Reading an antibody interface on a Mesorhizobium DUF982 protein

The target is a DUF982 domain-containing protein from Mesorhizobium, possibly one domain of it: MKSLSFLAPVVVKVDGIVEEVGSVADARQFLRRWPTGRRGPVFGCAFKSCNAAFSGQLSAEQARQAFASFARISGILVRSREMPARSNGIQPENRTWK

The starting binder is an antibody Fv: VH: QVQLVQSGAEVKKPGSSVKVSCKASGGTSRIGLVSWVRQAPGQGLEWMGWISQFYGRTNYAQKFQGRVIITADESSNTAYMELNSLKSEDTAVYYCAKLLSREDTDYEINDDVPFAIWGQGTMVTVSS VL: DIVLTQTPLSLPVSLGDQASISCRSSQSLLDDFGDNQLHWYLQKPGQSPKLLIYKASNRFSGVPDRFSGSGSGTDFTLKISRVEAEDLGVYFCSQTLEWYPYTFGAGTKLELK

The predicted pose of the binder on its target:
């Protein structure tokens, strides 16, 4: 229900597929797919921060920062030179950056 | 280094189904993103579809939509391609081909490499 | 679907010759990240395809430096500076542009005169 938009999306790439994580809801859904055997402290911080954002205890941007740190440490964060030109704007409906 | 090993050759009758396996081994041993590509005798290559293990998503070529089912089993690092309602025109060598992600190379190649690793191929013959 | 047109379909050579193979796409293969999603493969008789060049110009690991790729957008070229016997076979281009079905060229058979 609550999505809680990020000021800027966190762009990740897994299996060669780029996904734009644009909200706390998107980040939480991403984290639920993360392999259980690879859920270390940085995963825990990101997941708890997203839950805290839904309860109003943290801002959406604090959750975004926690998720971005998780993505960087997990090696899936898309770096600026890999960033698609459209990642900062409205995506066409037939695109699944996703 | 990651290797893809496919199941053995099959002879099928028209109207039946075939399920070909593709096991990833060596290296990090992950399916990740795998495509299926076929080659009829003396013909070119034809992409059938891919599966992403992480997303649980498939993408099928329109020609095969409704006849092909691509799956993956994480516990065995194996992808499968099932083709239903076989016809003689489906006689071909079936290949699996893996995208080599930067995770797969432990970031030695800081890029994704499409169709980098191919299985040995599986001959499927459809005849009455 | 994106059509890849390879020329020539057959390329007879002598060992030591330079060889050049063209792949033309029905639309630009330049993606939003600035990469050309065009790749080159060699298939020797009885074998699966093997990657030579990815994203127009990058040699894959273990590929000899006599192979080079160039081009952008719709026009791409694979060059072999000095053909060796192990280079004989069928060369395919392929494209992996996001949100499009993947397609292959028809192939170019590199064979001895």
């Amino acid at each position: 229900m609550k999505s809680l938009s990020f000021l800027a999306p966190v762009v990740v790439k897994v299996d060669g597929i780029v996904e734009e994580v644009g909200s706390v809801a998107d980040a939480r859904q991403f984290l639920r797919r993360w392999p259980t055997g690879r859920r270390g402290p940085v995963f825990g911080c990101a997941f708890k921060s997203c839950n805290a954002a839904f309860s109003g205890q943290l801002s959406a941007e604090q959750a975004r920062q926690a998720f971005a740190s998780f993505a960087r440490i997990s090696g899936i964060l898309v770096r600026s030179r890999e960033m698609p030109a459209r990642s900062n704007g409205i995506q066409p409906e037939n695109r699944t950056w996703k | 280094q990651v290797q893809l090993v496919q199941s053995g050759a099959e002879v099928k009758k028209p109207g039946s189904s075939v399920k070909v396996s593709c096991k990833a081994s060596g290296g990090t041993s992950r399916i990740g993103l795998v495509s299926w590509v076929r080659q009829a005798p003396g013909q070119g290559l034809e992409w059938m579809g891919w599966i992403s293990q992480f997303y649980g998503r498939t993408n099928y070529a329109q020609k095969f939509q409704g006849r092909v089912i691509i799956t993956a089993d994480e516990s065995s690092n194996t992808a499968y391609m099932e083709l239903n309602s076989l016809k003689s025109e489906d006689t071909a060598v079936y290949y699996c081909a893996k995208l080599l992600s930067r995770e797969d190379t432990d970031y030695e190649i800081n890029d994704d490499v499409p169709f980098a690793i191919w299985g040995q191929g599986t001959m499927v013959t459809v005849s009455s | 679907d994106i059509v890849l047109t390879q020329t020539p379909l057959s390329l007879p050579v002598s060992l030591g010759d330079q060889a050049s193979i063209s792949c033309r796409s029905s639309q630009s293969l330049l993606d939003d990240f600035g990469d050309n999603q065009l790749h080159w493969y060699l298939q020797k008789p009885g074998q699966s395809p093997k990657l030579l060049i990815y994203k127009a110009s990058n040699r894959f690991s273990g590929v000899p430096d006599r192979f080079s790729g160039s081009g952008s957008g719709t026009d791409f070229t694979l060059k072999i500076s000095r053909v060796e016997a192990e280079d004989l076979g069928v060369y395919f281009c392929s494209q992996t542009l996001e949100w499009y079905p993947y397609t292959f060229g028809a192939g170019t058979k590199l064979e001895l005169k």

The site centers on the target's stretch from Lys13 to Glu19, two strand segments joined by a loop at Asp15 and Gly16. The antibody also reaches Phe30, Arg33 and Trp34, and parts of the tail from Glu82 onward. Numbering runs sequentially along each chain rather than following an antibody scheme. Binder residues are marked VH or VL, and unmarked residues are the target's. All structures and binding effects here are computed, and none is measured. Each trial is compared with the best so far, called the working design.

Trial 1. What happens when CDR-H3 takes the swaps VH L99I and VH D112L? Prediction: The variant ranks far lower. In the working design, VH Leu99 rests against Gly16 and VH Asp112 forms a salt bridge with Lys13. Leucine cannot replace that charge pairing, a plausible cost, but the variant has no reliable pose in which to check.

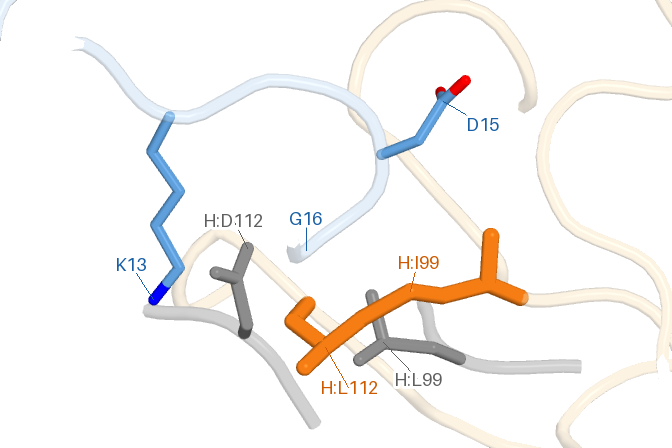
VH D112L and VH L99I near Lys13, Asp15 and Gly16, with old side chains gray, new ones orange and target residues blue. Each close-up shows one of several predicted models, with close polar atoms joined by dashes; the discussion ignores those that don't recur across predictions.

Trial 2. How do VH F54W and VH Y55R fare in CDR-H2? Prediction: Binding is expected to be much worse. VH Phe54 sits among Val14, Phe30, Arg33 and Trp34, while VH Tyr55 lies against Val14, Ile17 and Arg33 and hydrogen-bonds to Glu19. The new placement is uncertain. Tryptophan may crowd its niche, and arginine may suit Glu19 but repel Arg33.

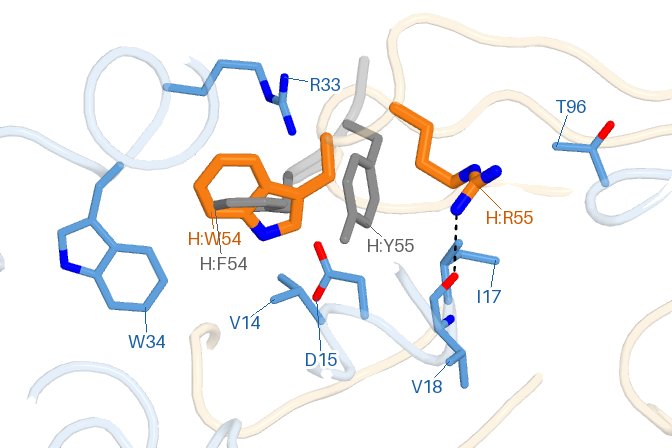
VH F54W and VH Y55R with Val14, Ile17, Arg33 and Trp34.

Trial 3. What follows from VH F54V in CDR-H2 with VH N110E in CDR-H3? Prediction: Computed affinity decreases sharply. Valine gives up the ring that meets Phe30 and Trp34, and VH Asn110 has no consistent target contact to lose. Without a dependable model of the complex, the loss cannot be assigned to either swap.

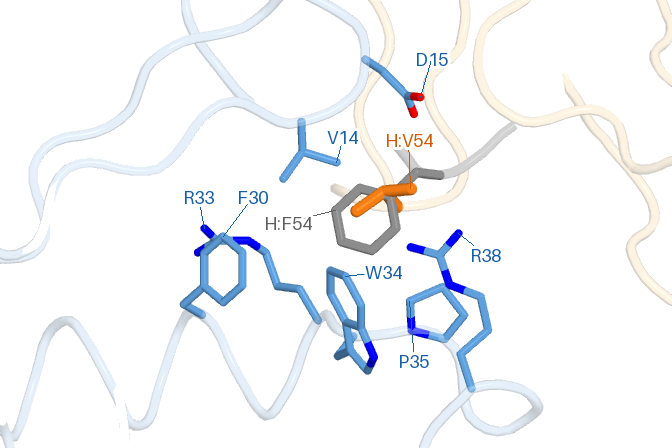
VH F54V beside Val14, Phe30, Arg33 and Trp34.

Trial 4. What do VH R102I and VH E103Y do in CDR-H3? Prediction: The calculation strongly disfavors them. VH Arg102 only grazes Gly75 to Leu77, and VH Glu103 brushes Lys13 to Asp15 and Ile76. Such light contacts do not explain the drop, and the variant's position is unresolved.

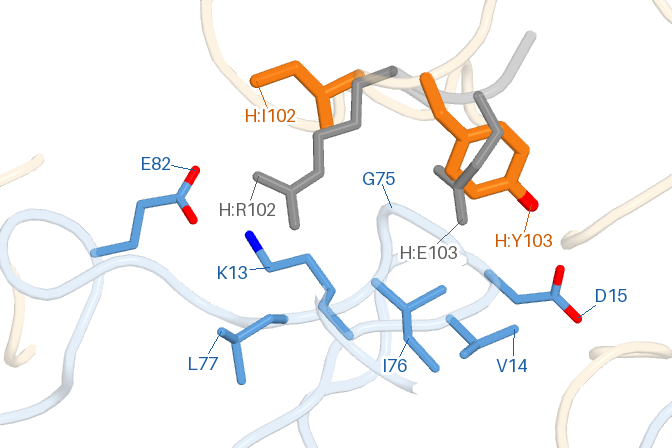
VH E103Y and VH R102I, overlaid on the earlier pose, near Lys13, Asp15, Gly75 and Ile76.

Trial 5. Where does VH R30W in CDR-H1, paired with VH R102L, leave the design? Prediction: It is a poorer predicted binder. VH Arg30 sits near the similarly charged Arg38, and tryptophan removes that repulsion and leans on Pro35. However, VH Leu102 makes no lasting contact, the binder shifts, and VL Asp32 loses its salt bridge with Arg95. A local gain may be outweighed across the interface.

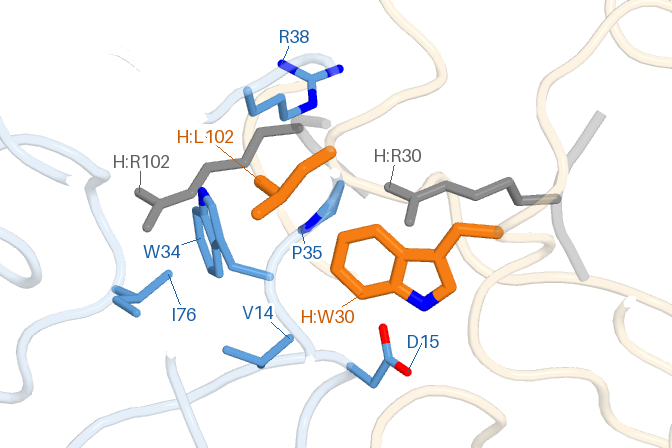
VH R30W and VH R102L near Pro35, Arg38 and Ile76, with the old binder overlaid on the new pose.

Trial 6. What comes of VH D112Y together with VL F33W in CDR-L1? Prediction: The design is predicted to bind worse. Tyrosine removes the charge that pairs VH Asp112 with Lys13, and tryptophan enlarges VL Phe33, which already fits against Val18 and Glu82 to Pro84. Either could matter, as no trustworthy pose emerges.

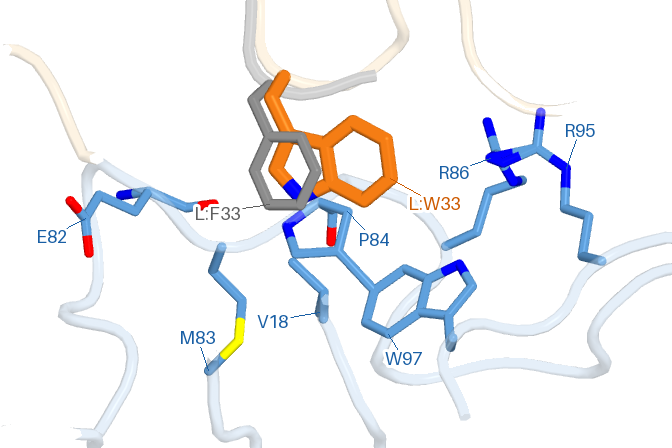
VL F33W, overlaid on the earlier pose, beside Val18, Glu82, Met83 and Pro84.

Trial 7. How does VH F54V do alongside VH N110A? Prediction: It ranks lower, though less drastically than in trial 3. The ring facing Phe30 and Trp34 is again removed, and the complex is again uncertain. Only VH position 110 differs between the two variants, so alanine appears less costly there than glutamate, for reasons the contacts do not reveal.

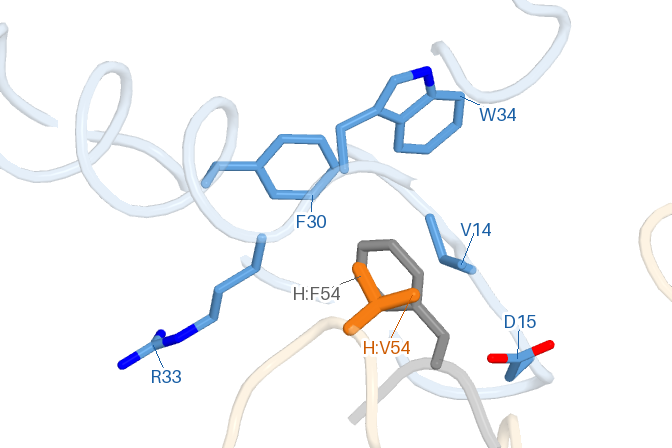
VH F54V with Val14, Asp15, Phe30 and Trp34.

Trial 8. What is the effect of VH L33Y in CDR-H1 plus VH E103W? Prediction: Modelled affinity decreases steeply. VH Leu33 nestles against Asp15 and Ile17, and VH Glu103 skims the same stretch. Two large rings might crowd it, although the variant cannot be placed well enough to tell.

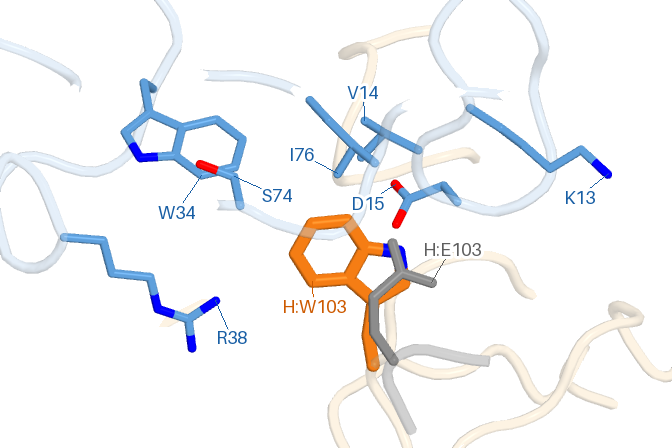
VH E103W, overlaid on the earlier pose, near Asp15, Trp34, Arg38 and Ile76.

Trial 9. And if VH F54V is combined with VH Y55H? Prediction: This is a better predicted binder, and it becomes the working design. VH Val54 still meets Val14, Phe30 and Trp34, while its backbone hydrogen bond moves from Asp15 to Arg33. VH His55 keeps the Glu19 hydrogen bond and adds bonds to the backbone of Val14 and Ile17.

Around the target's loop, Asp15 trades VH Leu33 and VH Ser52 for packing with VH Leu99 and a hydrogen bond with VH Ser101. VH Asp112 bonds to the Gly16 backbone, and VH Arg30 is no longer close to Arg38. Smaller side chains may let the antibody settle more snugly. Since valine also appears in two lower-ranked variants, its value seems to depend on its partner.

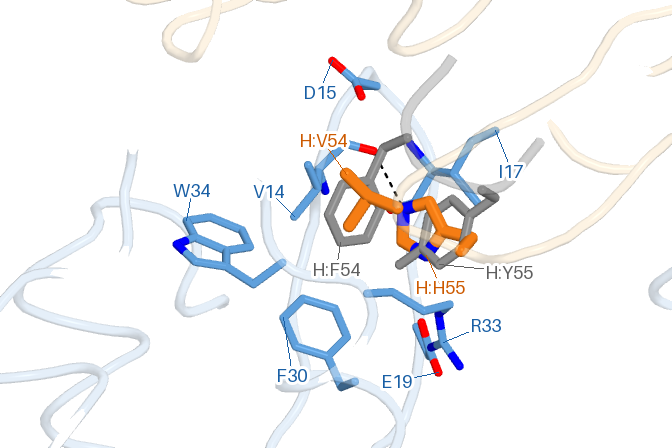
VH Y55H and VH F54V among Val14, Ile17, Glu19, Phe30, Arg33 and Trp34.

Trial 10. How does CDR-H3 respond to VH L99H and VH S101D? Prediction: The variant is predicted to bind far worse. Both original residues hold Asp15, VH Leu99 by packing and VH Ser101 by a hydrogen bond. Aspartate would set one negative charge against another, a likely penalty, though the new arrangement is undetermined.

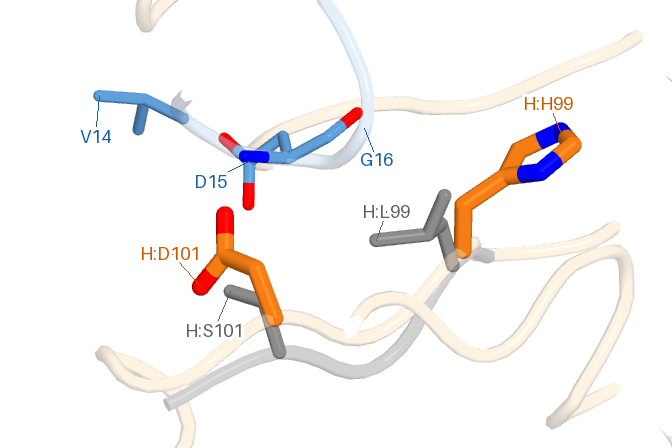
VH L99H and VH S101D, overlaid on the earlier pose, by Val14, Asp15 and Gly16.

Trial 11. What about VH E103G with VL W99L in CDR-L3? Prediction: The rank is about the same, and neither swap is kept. VH Glu103 now has a salt bridge and a backbone hydrogen bond with Arg38, and glycine retains only the latter. VL Trp99 brushes Arg95 and Trp97, leucine just Trp97. VH Arg30 returns to Arg38, and VH Leu33 to Asp15. The salt bridge appears dispensable, unless other changes offset its loss.

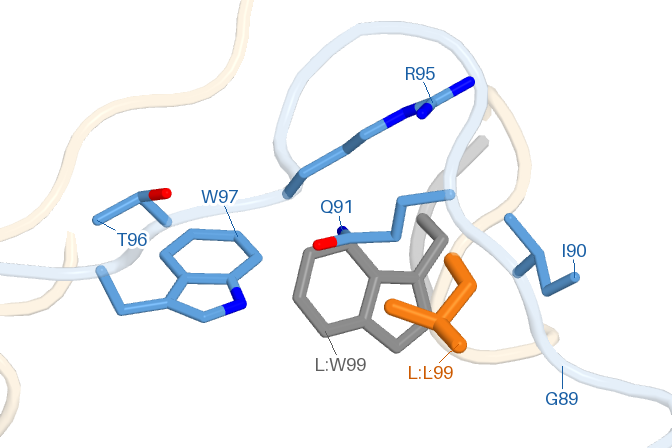
VL W99L near Arg95, Thr96 and Trp97.

Trial 12. What results from VH D112N plus VL Y102R in CDR-L3? Prediction: The pair is heavily disfavored by the calculation. VH Asp112 engages both Lys13 and Gly16, and asparagine keeps its shape but not its charge. VL Tyr102 only skims Ile17. The lost charge may matter, but so may the added arginine, and no clear pose separates them.

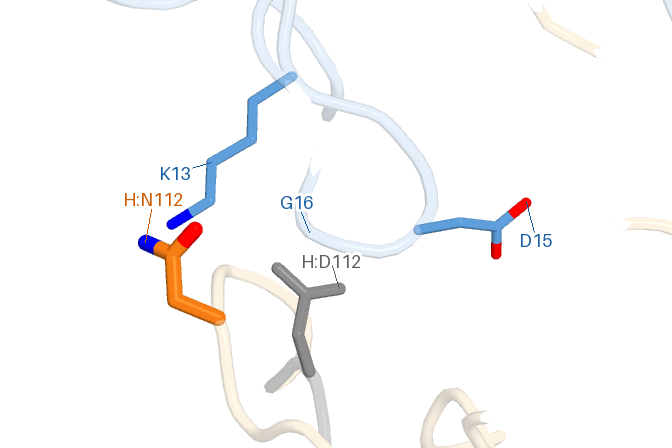
VH D112N, overlaid on the earlier pose, beside Lys13, Asp15 and Gly16.

Trial 13. Where do VH V54I and VH R102H rank? Prediction: They are roughly level with the working design, which stays. Isoleucine keeps valine's contacts and adds Pro35, so this niche seems to accept either branched side chain. VH His102 grazes Ser74 to Ile76, where arginine grazes only Gly75, and VL Glu98 gains contact with Val18. Extra touches need not raise predicted affinity.

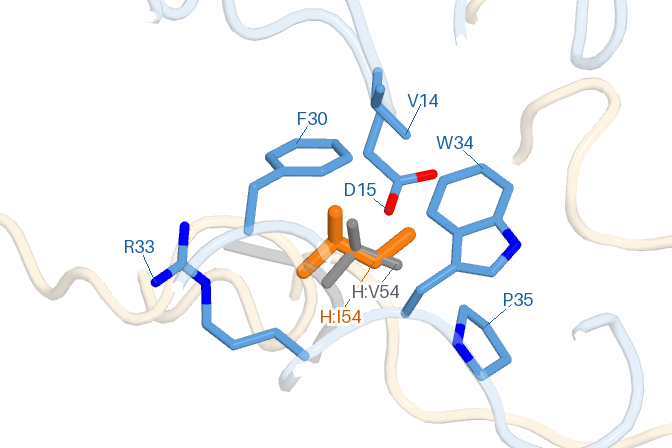
VH V54I with Val14, Phe30, Trp34 and Pro35.

Trial 14. What does VH G32I in CDR-H1 do together with VH R102N? Prediction: The design ranks much lower. VH Gly32 just reaches Asp15, and VH Arg102 just reaches Gly75. The variant's pose is doubtful, but glycine may provide room or a backbone shape that isoleucine cannot.

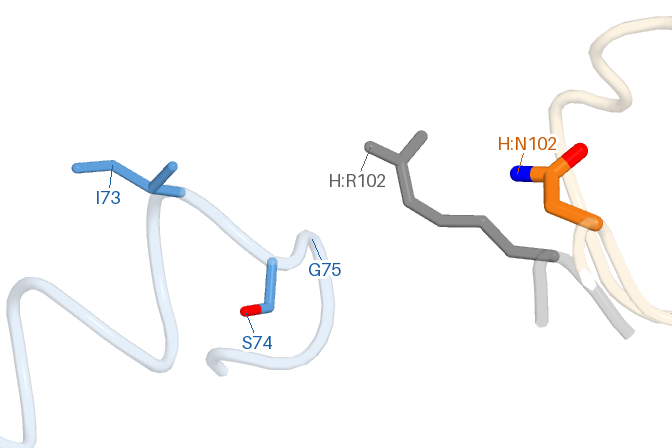
VH R102N, overlaid on the earlier pose, near Ile73, Ser74 and Gly75.

Trial 15. How do VH G32R and VH S101P compare? Prediction: They make a far poorer predicted binder, with no settled placement. Arginine could in principle pair with Asp15, but it adds bulk where VH Gly32 has none. Proline also removes the ability of VH Ser101 to donate a hydrogen bond to Asp15.

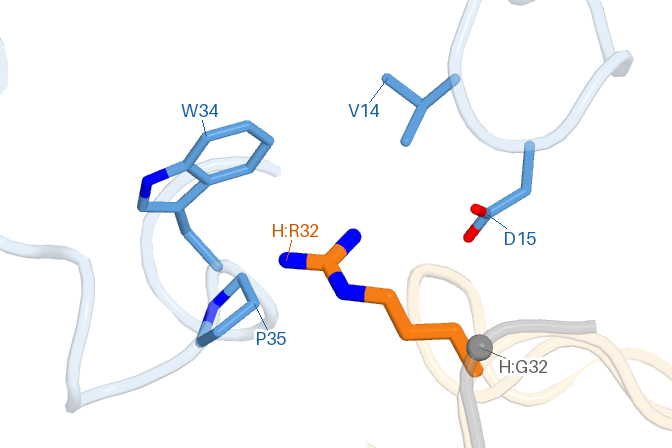
VH G32R, overlaid on the earlier pose, near Asp15, Trp34 and Pro35.

Trial 16. What changes with VH E103L and VL D32F in CDR-L1? Prediction: Predicted affinity increases, and both swaps join the working design. VH Leu103 gives up the Arg38 salt bridge but keeps the backbone bond and lies against Trp34 and Arg38. VL Asp32 by now only brushes Pro84, whereas phenylalanine rests on Pro84 and Ala85. VL Glu98 also gains contact with Val18. Covering nonpolar surface probably helps, though the two swaps share the credit.

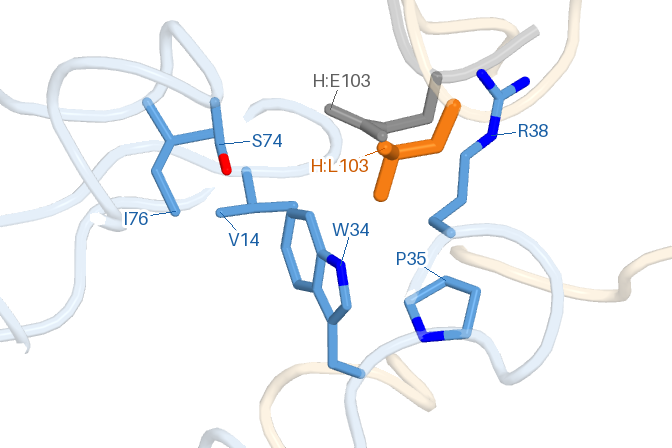
VH E103L among Trp34, Pro35, Arg38 and Ile76.

Trial 17. What happens with VH R30Y and VL P101T in CDR-L3? Prediction: Computed affinity is essentially unchanged, so the swaps are dropped. VH Arg30 now forms a salt bridge with Asp15, which tyrosine exchanges for a hydrogen bond plus contact with Pro35. VL position 101 has no steady contact either way. The binder shifts, bringing VH Thr28 to Arg38 and VH Glu74 to Thr36, while VH Asp112 replaces VH Asp104 as the like charge near Asp15. These changes seem to cancel.

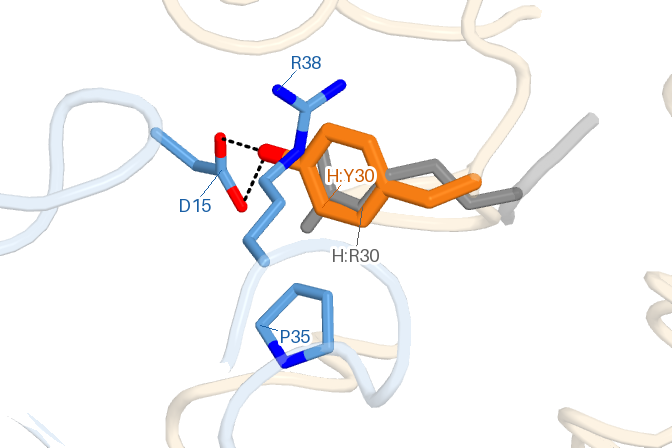
VH R30Y with Asp15, Pro35 and Arg38.

The best design is that of trial 16, carrying VH F54V, VH Y55H, VH E103L and VL D32F. It ranks far higher than the start, with moderate confidence in its predicted interface: VH: QVQLVQSGAEVKKPGSSVKVSCKASGGTSRIGLVSWVRQAPGQGLEWMGWISQVHGRTNYAQKFQGRVIITADESSNTAYMELNSLKSEDTAVYYCAKLLSRLDTDYEINDDVPFAIWGQGTMVTVSS VL: DIVLTQTPLSLPVSLGDQASISCRSSQSLLDFFGDNQLHWYLQKPGQSPKLLIYKASNRFSGVPDRFSGSGSGTDFTLKISRVEAEDLGVYFCSQTLEWYPYTFGAGTKLELK

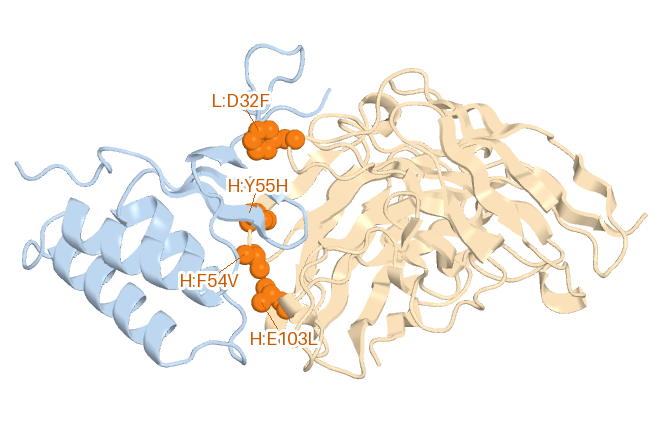
The whole final complex, target pale blue and binder pale orange, with side chains that differ from the start as orange spheres.

What does this target want? The predictions favor a close grip on Val14 to Glu19. VH His55 supplies compact hydrogen bonding, VH Leu33 and VH Trp50 cover Ile17, and VH Arg57 and VL Glu98 bond to the Val18 backbone. Asp15 takes a positive charge or hydrogen-bond donor at VH 30, a small donor at VH 101 and leucine at VH 99.

Around this core, the calculation favors nonpolar side chains: valine or isoleucine at VH 54, beside the histidine, for Phe30 and Trp34; leucine at VH 103 for Trp34 and Arg38; and phenylalanine at VL 32 for Pro84 and Ala85. VL Phe33 covers Lys13, Val18 and Val78.

The predictions argue against adding bulk at VH 32 or 33, placing an acid at VH 101, or replacing VH Asp112, which bonds to Gly16 even though its Lys13 salt bridge is absent from the final model. Because every trial pairs two swaps, these cautions remain inferences.